Target, a HemN C-terminal domain-containing protein from Crenobacter: MPYFVDTLIAGQQRPDEATRLRRQKFTLALLEALDECAVHGMPATLFINACTPYGLRPPDAERFLAELTGQGLIAACEGTLKITLAGQHQRAQLAAHLS

Starting design, a minibinder of 79 residues: MLKKIRKMLKKTKKLLKKNPKKIEPSEAKLIKSQIEDLEIALKENPEDSDMLEKIDKDLSDTRNSLILNIKLHKVFFGN

A model of the two together, with the target as the first chain:
Amino acid sequence: MPYFVDTLIAGQQRPDEATRLRRQKFTLALLEALDECAVHGMPATLFINACTPYGLRPPDAERFLAELTGQGLIAACEGTLKITLAGQHQRAQLAAHLS
Amino acid sequence: MLKKIRKMLKKTKKLLKKNPKKIEPSEAKLIKSQIEDLEIALKENPEDSDMLEKIDKDLSDTRNSLILNIKLHKVFFGN
Repeated sequence: MPYFVDTLIAGQQRPDEATRLRRQKFTLALLEALDECAVHGMPATLFINACTPYGLRPPDAERFLAELTGQGLIAACEGTLKITLAGQHQRAQLAAHLS
Repeated sequence: MLKKIRKMLKKTKKLLKKNPKKIEPSEAKLIKSQIEDLEIALKENPEDSDMLEKIDKDLSDTRNSLILNIKLHKVFFGN
């Protein structure tokens, strides 16, 4: 019975959607937290450490931060994260989309 | 400075108390310990401006950790 193969083929297109949705929610959570970090910003180590209990390992958390930095949504200065203007626009769009 | 820090400590403790099931238990325990350490530091150094600046920054980090943990818990557990 090709049950496993049939599920995998159909599921490959759908896991991409579920994975994309989870990443959008994760991105929104970080951007919202940075928006709320008024004066001091947020140490990158604080984000990385907060992810560990949820199974996101430090190298993966670091890669995620690097991706958002490369997209111009956040900036890092001396290990401190801050949201950019582009990040604020993306936060608002994600918040509306995921309401 | 001292008044601002006391106000924010109170708000942070209240936020933690109101969200007991929206944070991983080990993280909630760590954040509570951090708040207690900051309260001790503030009581011991109420007029030391350099220490107050450090306490203000450490409090900001503690509050941000609390906020981030609540948001991440929602992402991973859907609350």

The binder lays its third helix across a largely helical site. There the target offers a hydrophobic patch around F26, M42, F47, A50 and Y54, the acidic side chains E32 and E36, and a loop that includes C37 and H40. All structures and outcomes described here are computed predictions, with no measurements behind them. Each step tests one mutation on the parent, meaning the best design so far.

## Step 1: S65->E

Binder S65, in helix 3, rests against target L46. Does S65->E reduce the binder's predicted hold on the target?

Yes, the modelled hold is reduced, and serine stays. The glutamate still touches L46, which suggests a cost for placing a charge beside a hydrophobic side chain.

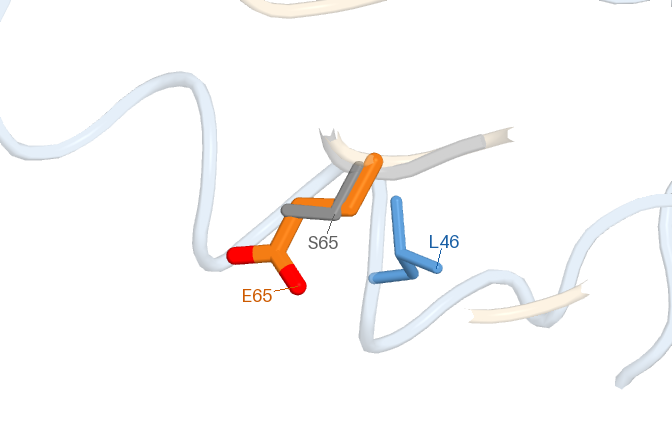
S65->E is shown with the old side chain in gray, the new one in orange and target L46 in blue. Throughout, dashed lines are the polar contacts of just the one model drawn; the text follows the consensus of the predictions, so the two can differ.

## Step 2: D56->E

Binder D56, in helix 3, hydrogen-bonds to target H40. Is the D56->E variant expected to bind more tightly or more loosely than the parent?

More loosely, in the prediction. Glutamate finds no lasting partner, and binder E27, S60 and D61 lose their contacts with target P53, H40 and P43, respectively. The charge is unchanged, so the extra methylene probably puts the carboxylate out of position.

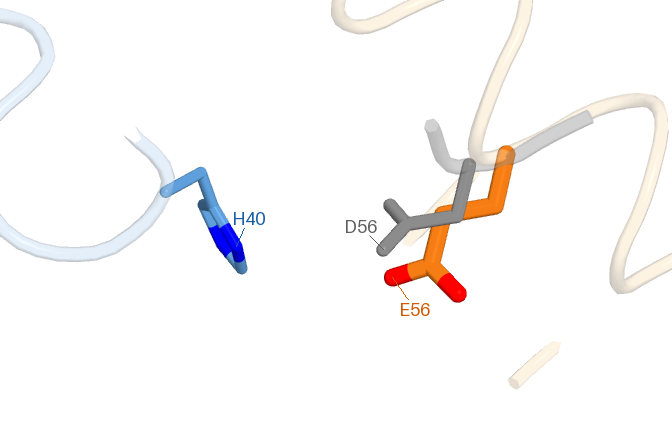
D56->E is shown with target H40.

## Step 3: L72->A

Binder L72, in helix 3, nestles among target F26, A50, C51 and Y54. How does L72->A alter the way the binder recognises the target?

Predicted recognition worsens greatly, and the binder can no longer be placed reliably on the target. Cutting leucine back to a methyl group likely leaves a gap in the hydrophobic centre of the interface.

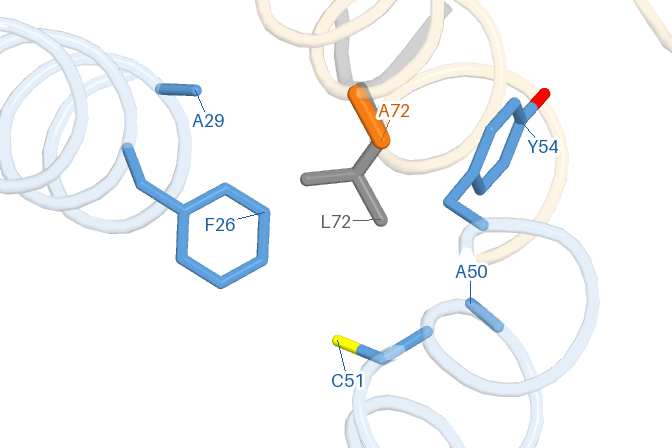
L72->A appears among target F26, A29, A50, C51 and Y54.

## Step 4: L68->F

Binder L68, one helical turn from L72, presses against target M42, F47 and A50. Does L68->F impair modelled binding?

Yes, binding is predicted to be badly impaired. The ring keeps those neighbours and adds the target's L30 and A33, but hydrogen bonds vanish between binder D56 and target H40 and between binder N69 and target Y54. The bulkier residue may lever the helix out of its seat, costing more than the added contacts supply.

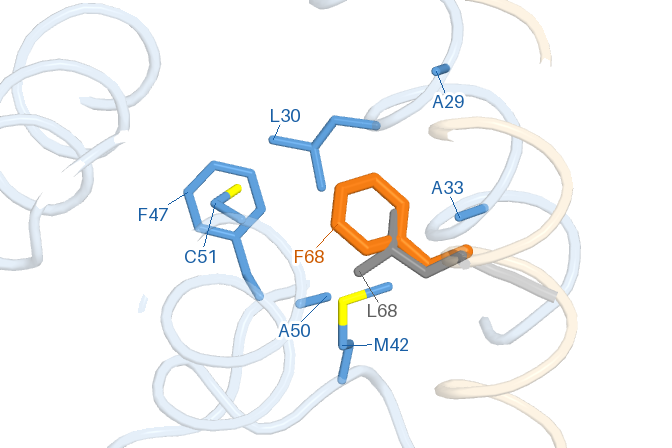
L68->F is surrounded by target residues including L30, A33, M42, F47 and A50.

## Step 5: D56->N

Asparagine is a neutral near-match in size for binder D56, the hydrogen-bond partner of target H40. Does D56->N strengthen predicted binding?

No, computed binding gets weaker. N56 only grazes H40, while binder E24 and E27 come away from target Y54 and P53. Taken with the glutamate result, this suggests that both aspartate's length and its charge matter here.

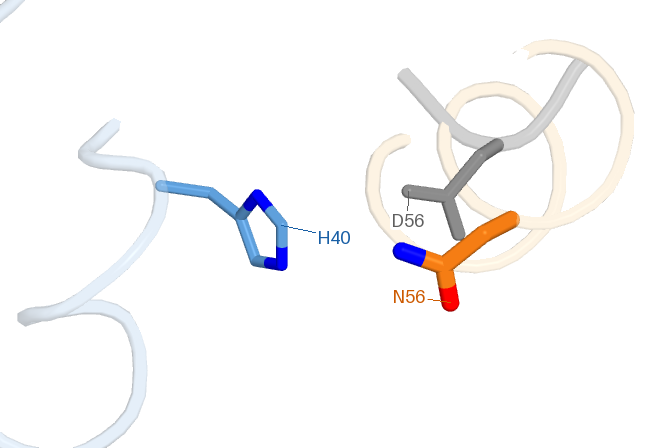
D56->N is shown with target H40.

## Step 6: E24->M

Binder E24 sits in a loop and leans on target Y54. Tighter or looser predicted binding after E24->M?

Tighter, by the computation, and this variant becomes the parent. Methionine keeps the Y54 contact and also reaches target P53. A flexible, nonpolar side chain probably suits the proline and tyrosine rings better than a carboxylate, which prefers to stay in water.

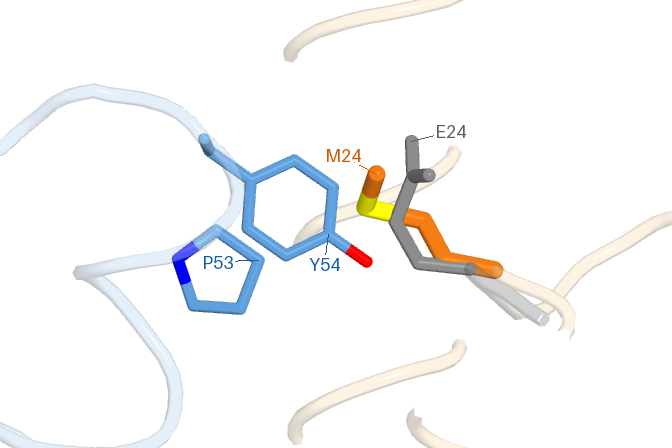
E24->M appears beside target P53 and Y54.

## Step 7: L68->Y

In the new parent, binder L68 still lies against target M42, F47 and A50. Does L68->Y reduce how well the binder is expected to hold on?

Yes, the predicted hold falls sharply, and no dependable bound arrangement emerges. As with phenylalanine, the ring is probably too large for the space, and tyrosine adds a hydroxyl that would be costly to bury.

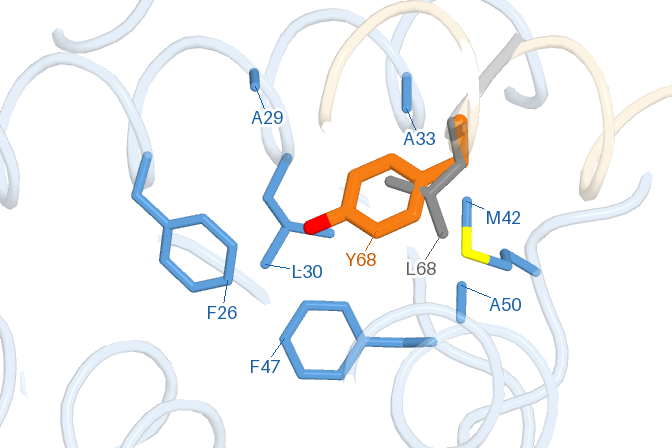
L68->Y is shown among target residues including F26, M42, F47 and A50.

## Step 8: H73->V

Binder H73, in helix 3, only brushes target Y54 in this parent. Is the H73->V variant predicted to bind more tightly or more loosely?

Much more loosely, as modelled. Valine itself settles against Y54, but binder M24 loses target P53 and Y54, and binder E27 loses P53. Histidine may help position these neighbours, a role that its faint direct contact would not reveal.

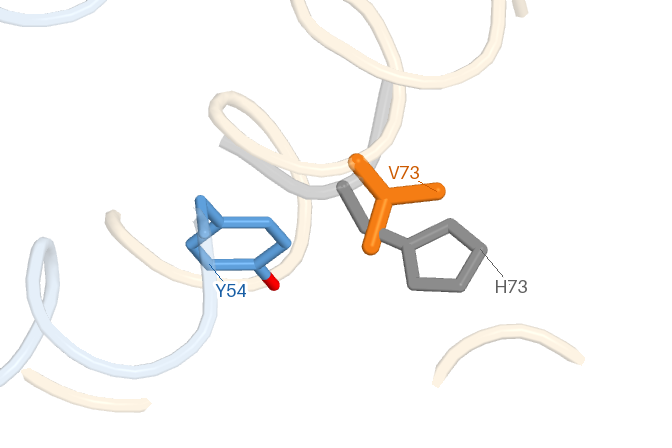
H73->V is shown next to target Y54.

## Step 9: L72->F

Binder L72 occupies the patch formed by target F26, A50, C51 and Y54. How does L72->F alter recognition of the target?

Predicted recognition worsens, so leucine stays. Phenylalanine retains those contacts and extends to target A29 and F47. The contacts alone do not explain the decline, though a rigid ring may fit less comfortably than leucine.

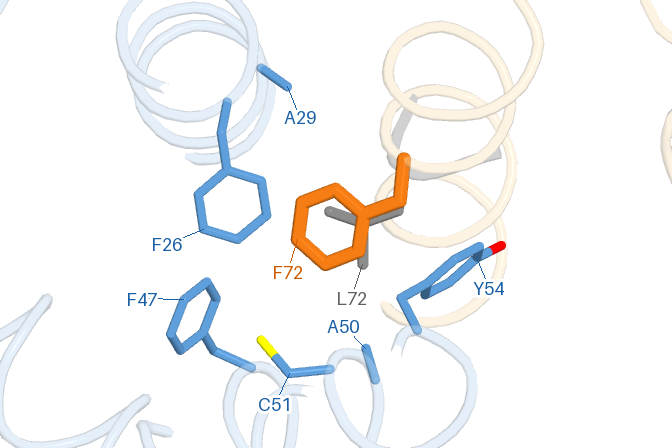
L72->F appears among target F26, A29, F47, A50, C51 and Y54.

## Step 10: L30->K

The binder's own L30, in helix 2, makes no consistent contact with the target. Does L30->K impair computed binding?

No, it improves predicted binding, and the parent now carries E24->M/L30->K. Lysine also stays clear of the target, and binder S60 loses its contact with target H40, so the interface does not account for the gain. An effect on the binder's fold or overall charge is possible.

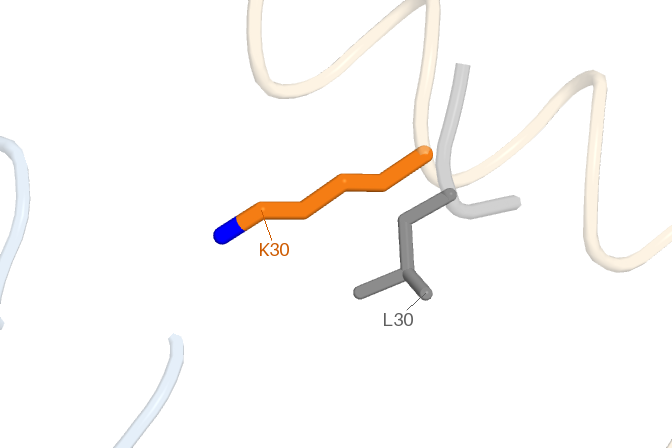
Binder mutation L30->K is shown with no target residue near enough to draw.

## Step 11: F76->E

Binder F76, near the end of helix 3, meets the rings of target F26 and Y54. Does F76->E strengthen modelled binding?

No, predicted binding gets weaker. Glutamate forms a salt bridge with target R22 and still touches Y54, but gives up F26. Binder F77 also loses Y54, although binder N64 and L68 gain target L46. The new charge pair apparently cannot repay the lost aromatic packing.

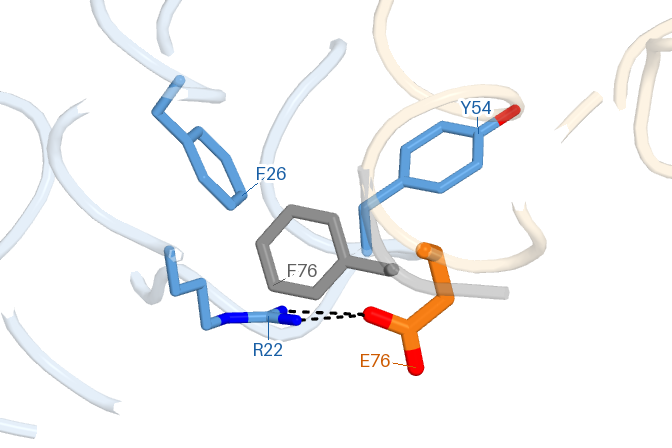
F76->E is shown with target R22, F26 and Y54.

## Step 12: E27->D

Binder E27 reaches from helix 2 to target P53. Tighter or looser modelled binding after E27->D?

Far looser, the prediction says. Aspartate has no stable contact with the target, binder M24 parts from target P53 and Y54, and binder D61 parts from target L46. Since the charge is preserved, glutamate's length seems to be what keeps this edge of the interface seated.

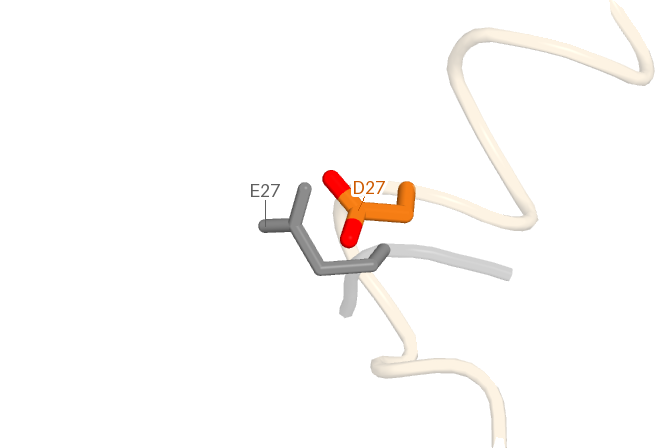
E27->D is shown with the old binder overlaid on the new pose and no target residue close enough to draw.

## Step 13: N69->V

Binder N69, in helix 3, is hydrogen-bonded to target Y54, partly through the backbone. Does N69->V reduce the predicted hold on the target?

Yes, the computed hold is greatly reduced. Valine only skims target A50 and Y54, and the hydrogen bonding is gone. That loss is the likely cause, perhaps compounded by a beta-branched side chain that sits poorly in a helix.

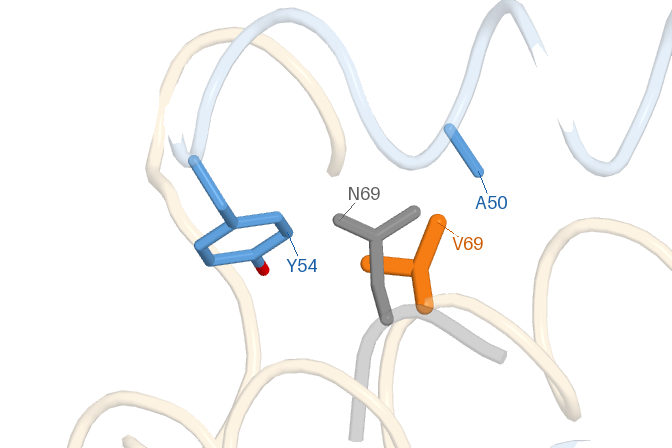
N69->V appears with target A50 and Y54.

## Step 14: H73->T

Binder H73 still makes only glancing contact with target Y54. Is the H73->T variant expected to bind more tightly or more loosely than the parent?

Far more loosely, in the model. Threonine hydrogen-bonds to Y54, and binder N64 gains target M42, yet binder M24 and E27 lose the same contacts as with valine. Polar or not, these short, branched replacements seem unable to support the packing around target P53.

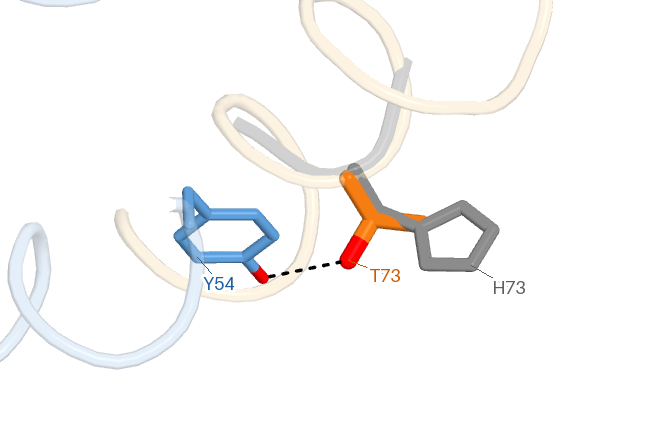
H73->T is shown beside target Y54.

## Step 15: L72->R

Binder L72 remains tucked against target F26, A50, C51 and Y54. How does L72->R change the way the binder recognises the target?

Predicted recognition becomes far worse, leaving no trustworthy picture of the complex. Arginine is long and charged, and this hydrophobic patch probably offers nothing to compensate for stripping away its water.

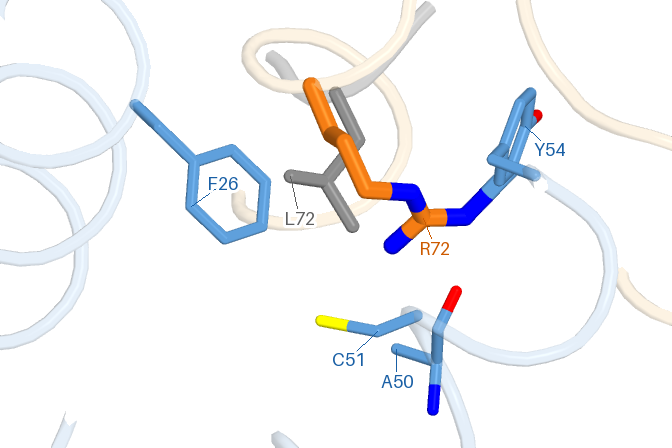
L72->R appears among target F26, A50, C51 and Y54.

## Step 16: L72->F with K30 present

Binder L72 touches target F26, A50, C51 and Y54 as it does in step 9, but the parent now includes K30. Does L72->F impair predicted binding here?

No, modelled binding stays about level, and the parent is retained. The ring again adds target A29 and F47. Binder N64 trades target C37 for M42 and L46, and binder L68 gains L46. Such adjustments may help accommodate phenylalanine, but it improves on leucine in neither parent.

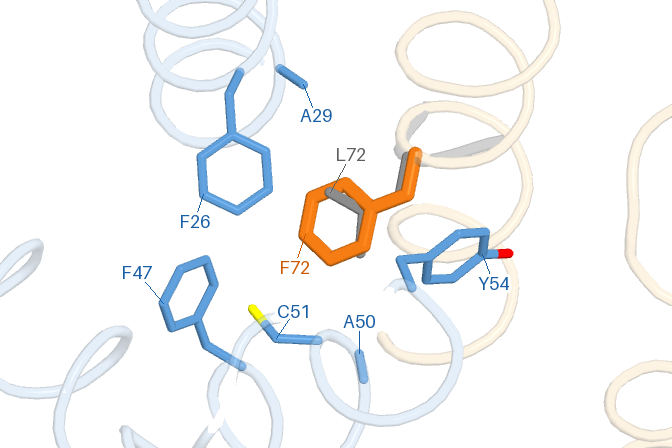
L72->F is shown with target F26, A29, F47, A50, C51 and Y54.

## Step 17: R63->F

Binder R63, in helix 3, scarcely reaches target E36. Does R63->F strengthen computed binding?

Yes, it strengthens predicted binding and is carried forward. The ring lies on target C37 and A38, binder N64 gains a hydrogen bond to the A38 backbone, and binder D56 and S60 re-engage target H40. In exchange, binder D61 and S65 leave target L46, and binder K71 leaves target A33. Covering the small nonpolar residues of the target's loop probably draws this part of the helix toward it.

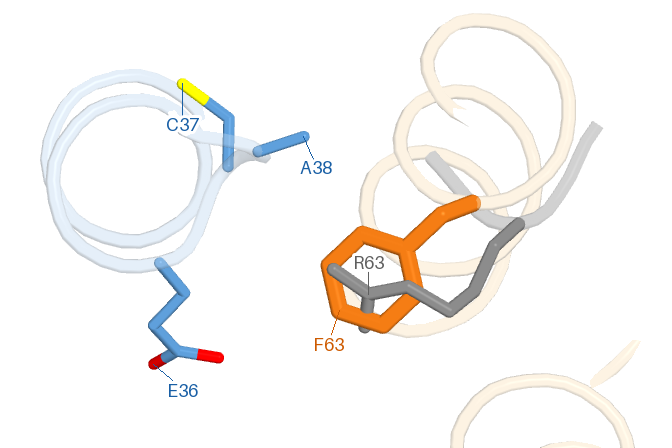
R63->F appears beside target E36, C37 and A38.

## Step 18: M8->R

Binder M8, in helix 1, lightly brushes target A38. Tighter or looser predicted binding after M8->R?

Much looser, as computed. Arginine makes no persistent target contact, binder F63 comes off target C37 and A38, and binder N64 loses its bond to A38. Binder K71 and H73 pick up target A33 and Y54, evidently too little to compensate. Methionine may brace F63 against the target's loop in a way that a charged side chain cannot.

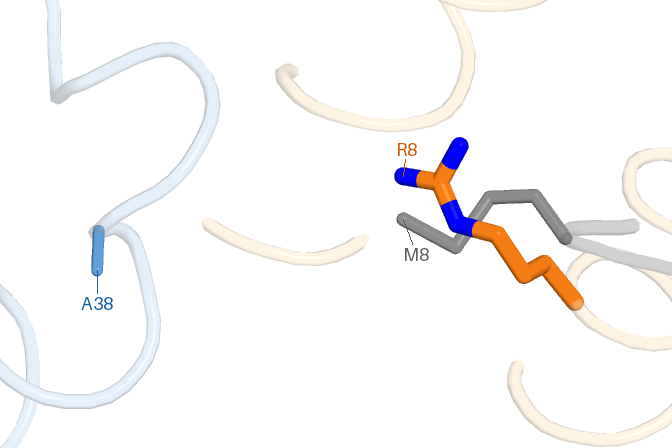
M8->R is shown with target A38.

## Step 19: S60->G

Binder S60, in helix 3, rests on target H40. Does S60->G reduce the binder's expected hold?

No, the predicted hold is essentially unaffected, and the parent keeps serine. Glycine only grazes target A38 and H40. Binder D61 takes over the H40 hydrogen bond from D56 and also touches target L46, which may offset the missing side chain.

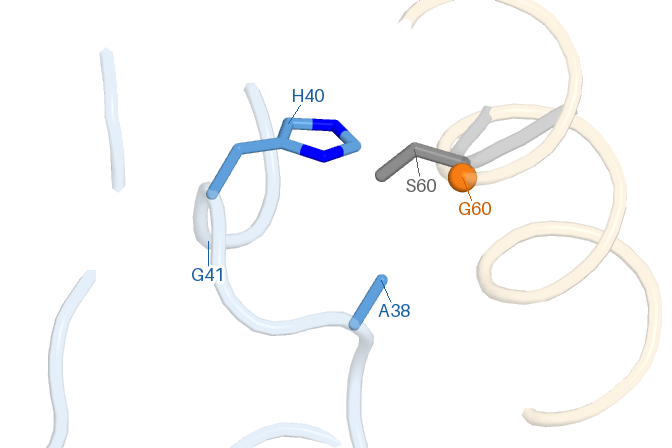
S60->G appears with target A38, H40 and G41.

## The resulting design

The best design overall carries E24->M/L30->K/R63->F and is predicted to bind far better than the starting design, with a confidently modelled interface.

Its sequence is: MLKKIRKMLKKTKKLLKKNPKKIMPSEAKKIKSQIEDLEIALKENPEDSDMLEKIDKDLSDTFNSLILNIKLHKVFFGN

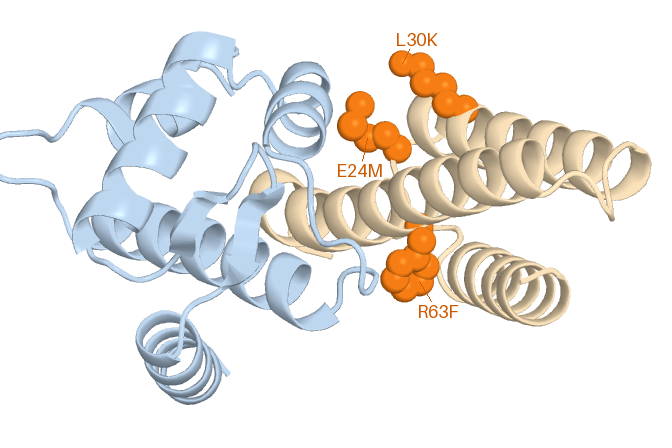
The whole final complex shows the target in pale blue and the binder in pale orange, with the side chains from E24->M/L30->K/R63->F as orange spheres.

## What does this target want from a binder?

The predictions favor a helix with leucines at binder positions 68 and 72 filling the hydrophobic patch. They argue against aromatic rings at 68 and against alanine or arginine at 72, where phenylalanine at best ties. Binder V75, F76 and F77 extend the nonpolar face, and a ring at 76 fares better than a salt-bridging glutamate.

At the edges, the predictions favor nonpolar cover: binder M24 on target P53 and Y54, and binder F63 on target C37 and A38. These contacts appear to depend on binder E27, H73 and M8, so shortening 27 or 73, or putting arginine at 8, is best avoided. Lysine is preferred to leucine at binder position 30, for reasons the contacts do not show.

The favored polar contacts are binder D56 with target H40, binder N64 with the backbone of the target's loop, binder N69 with target Y54, and binder K71 with target E32 and E36, although N64 and K71 go untested by mutation. The predictions favor keeping aspartate at 56, asparagine at 69 and serine over glutamate at 65, and they warn against any side chain that gains contacts for itself while unseating these anchors.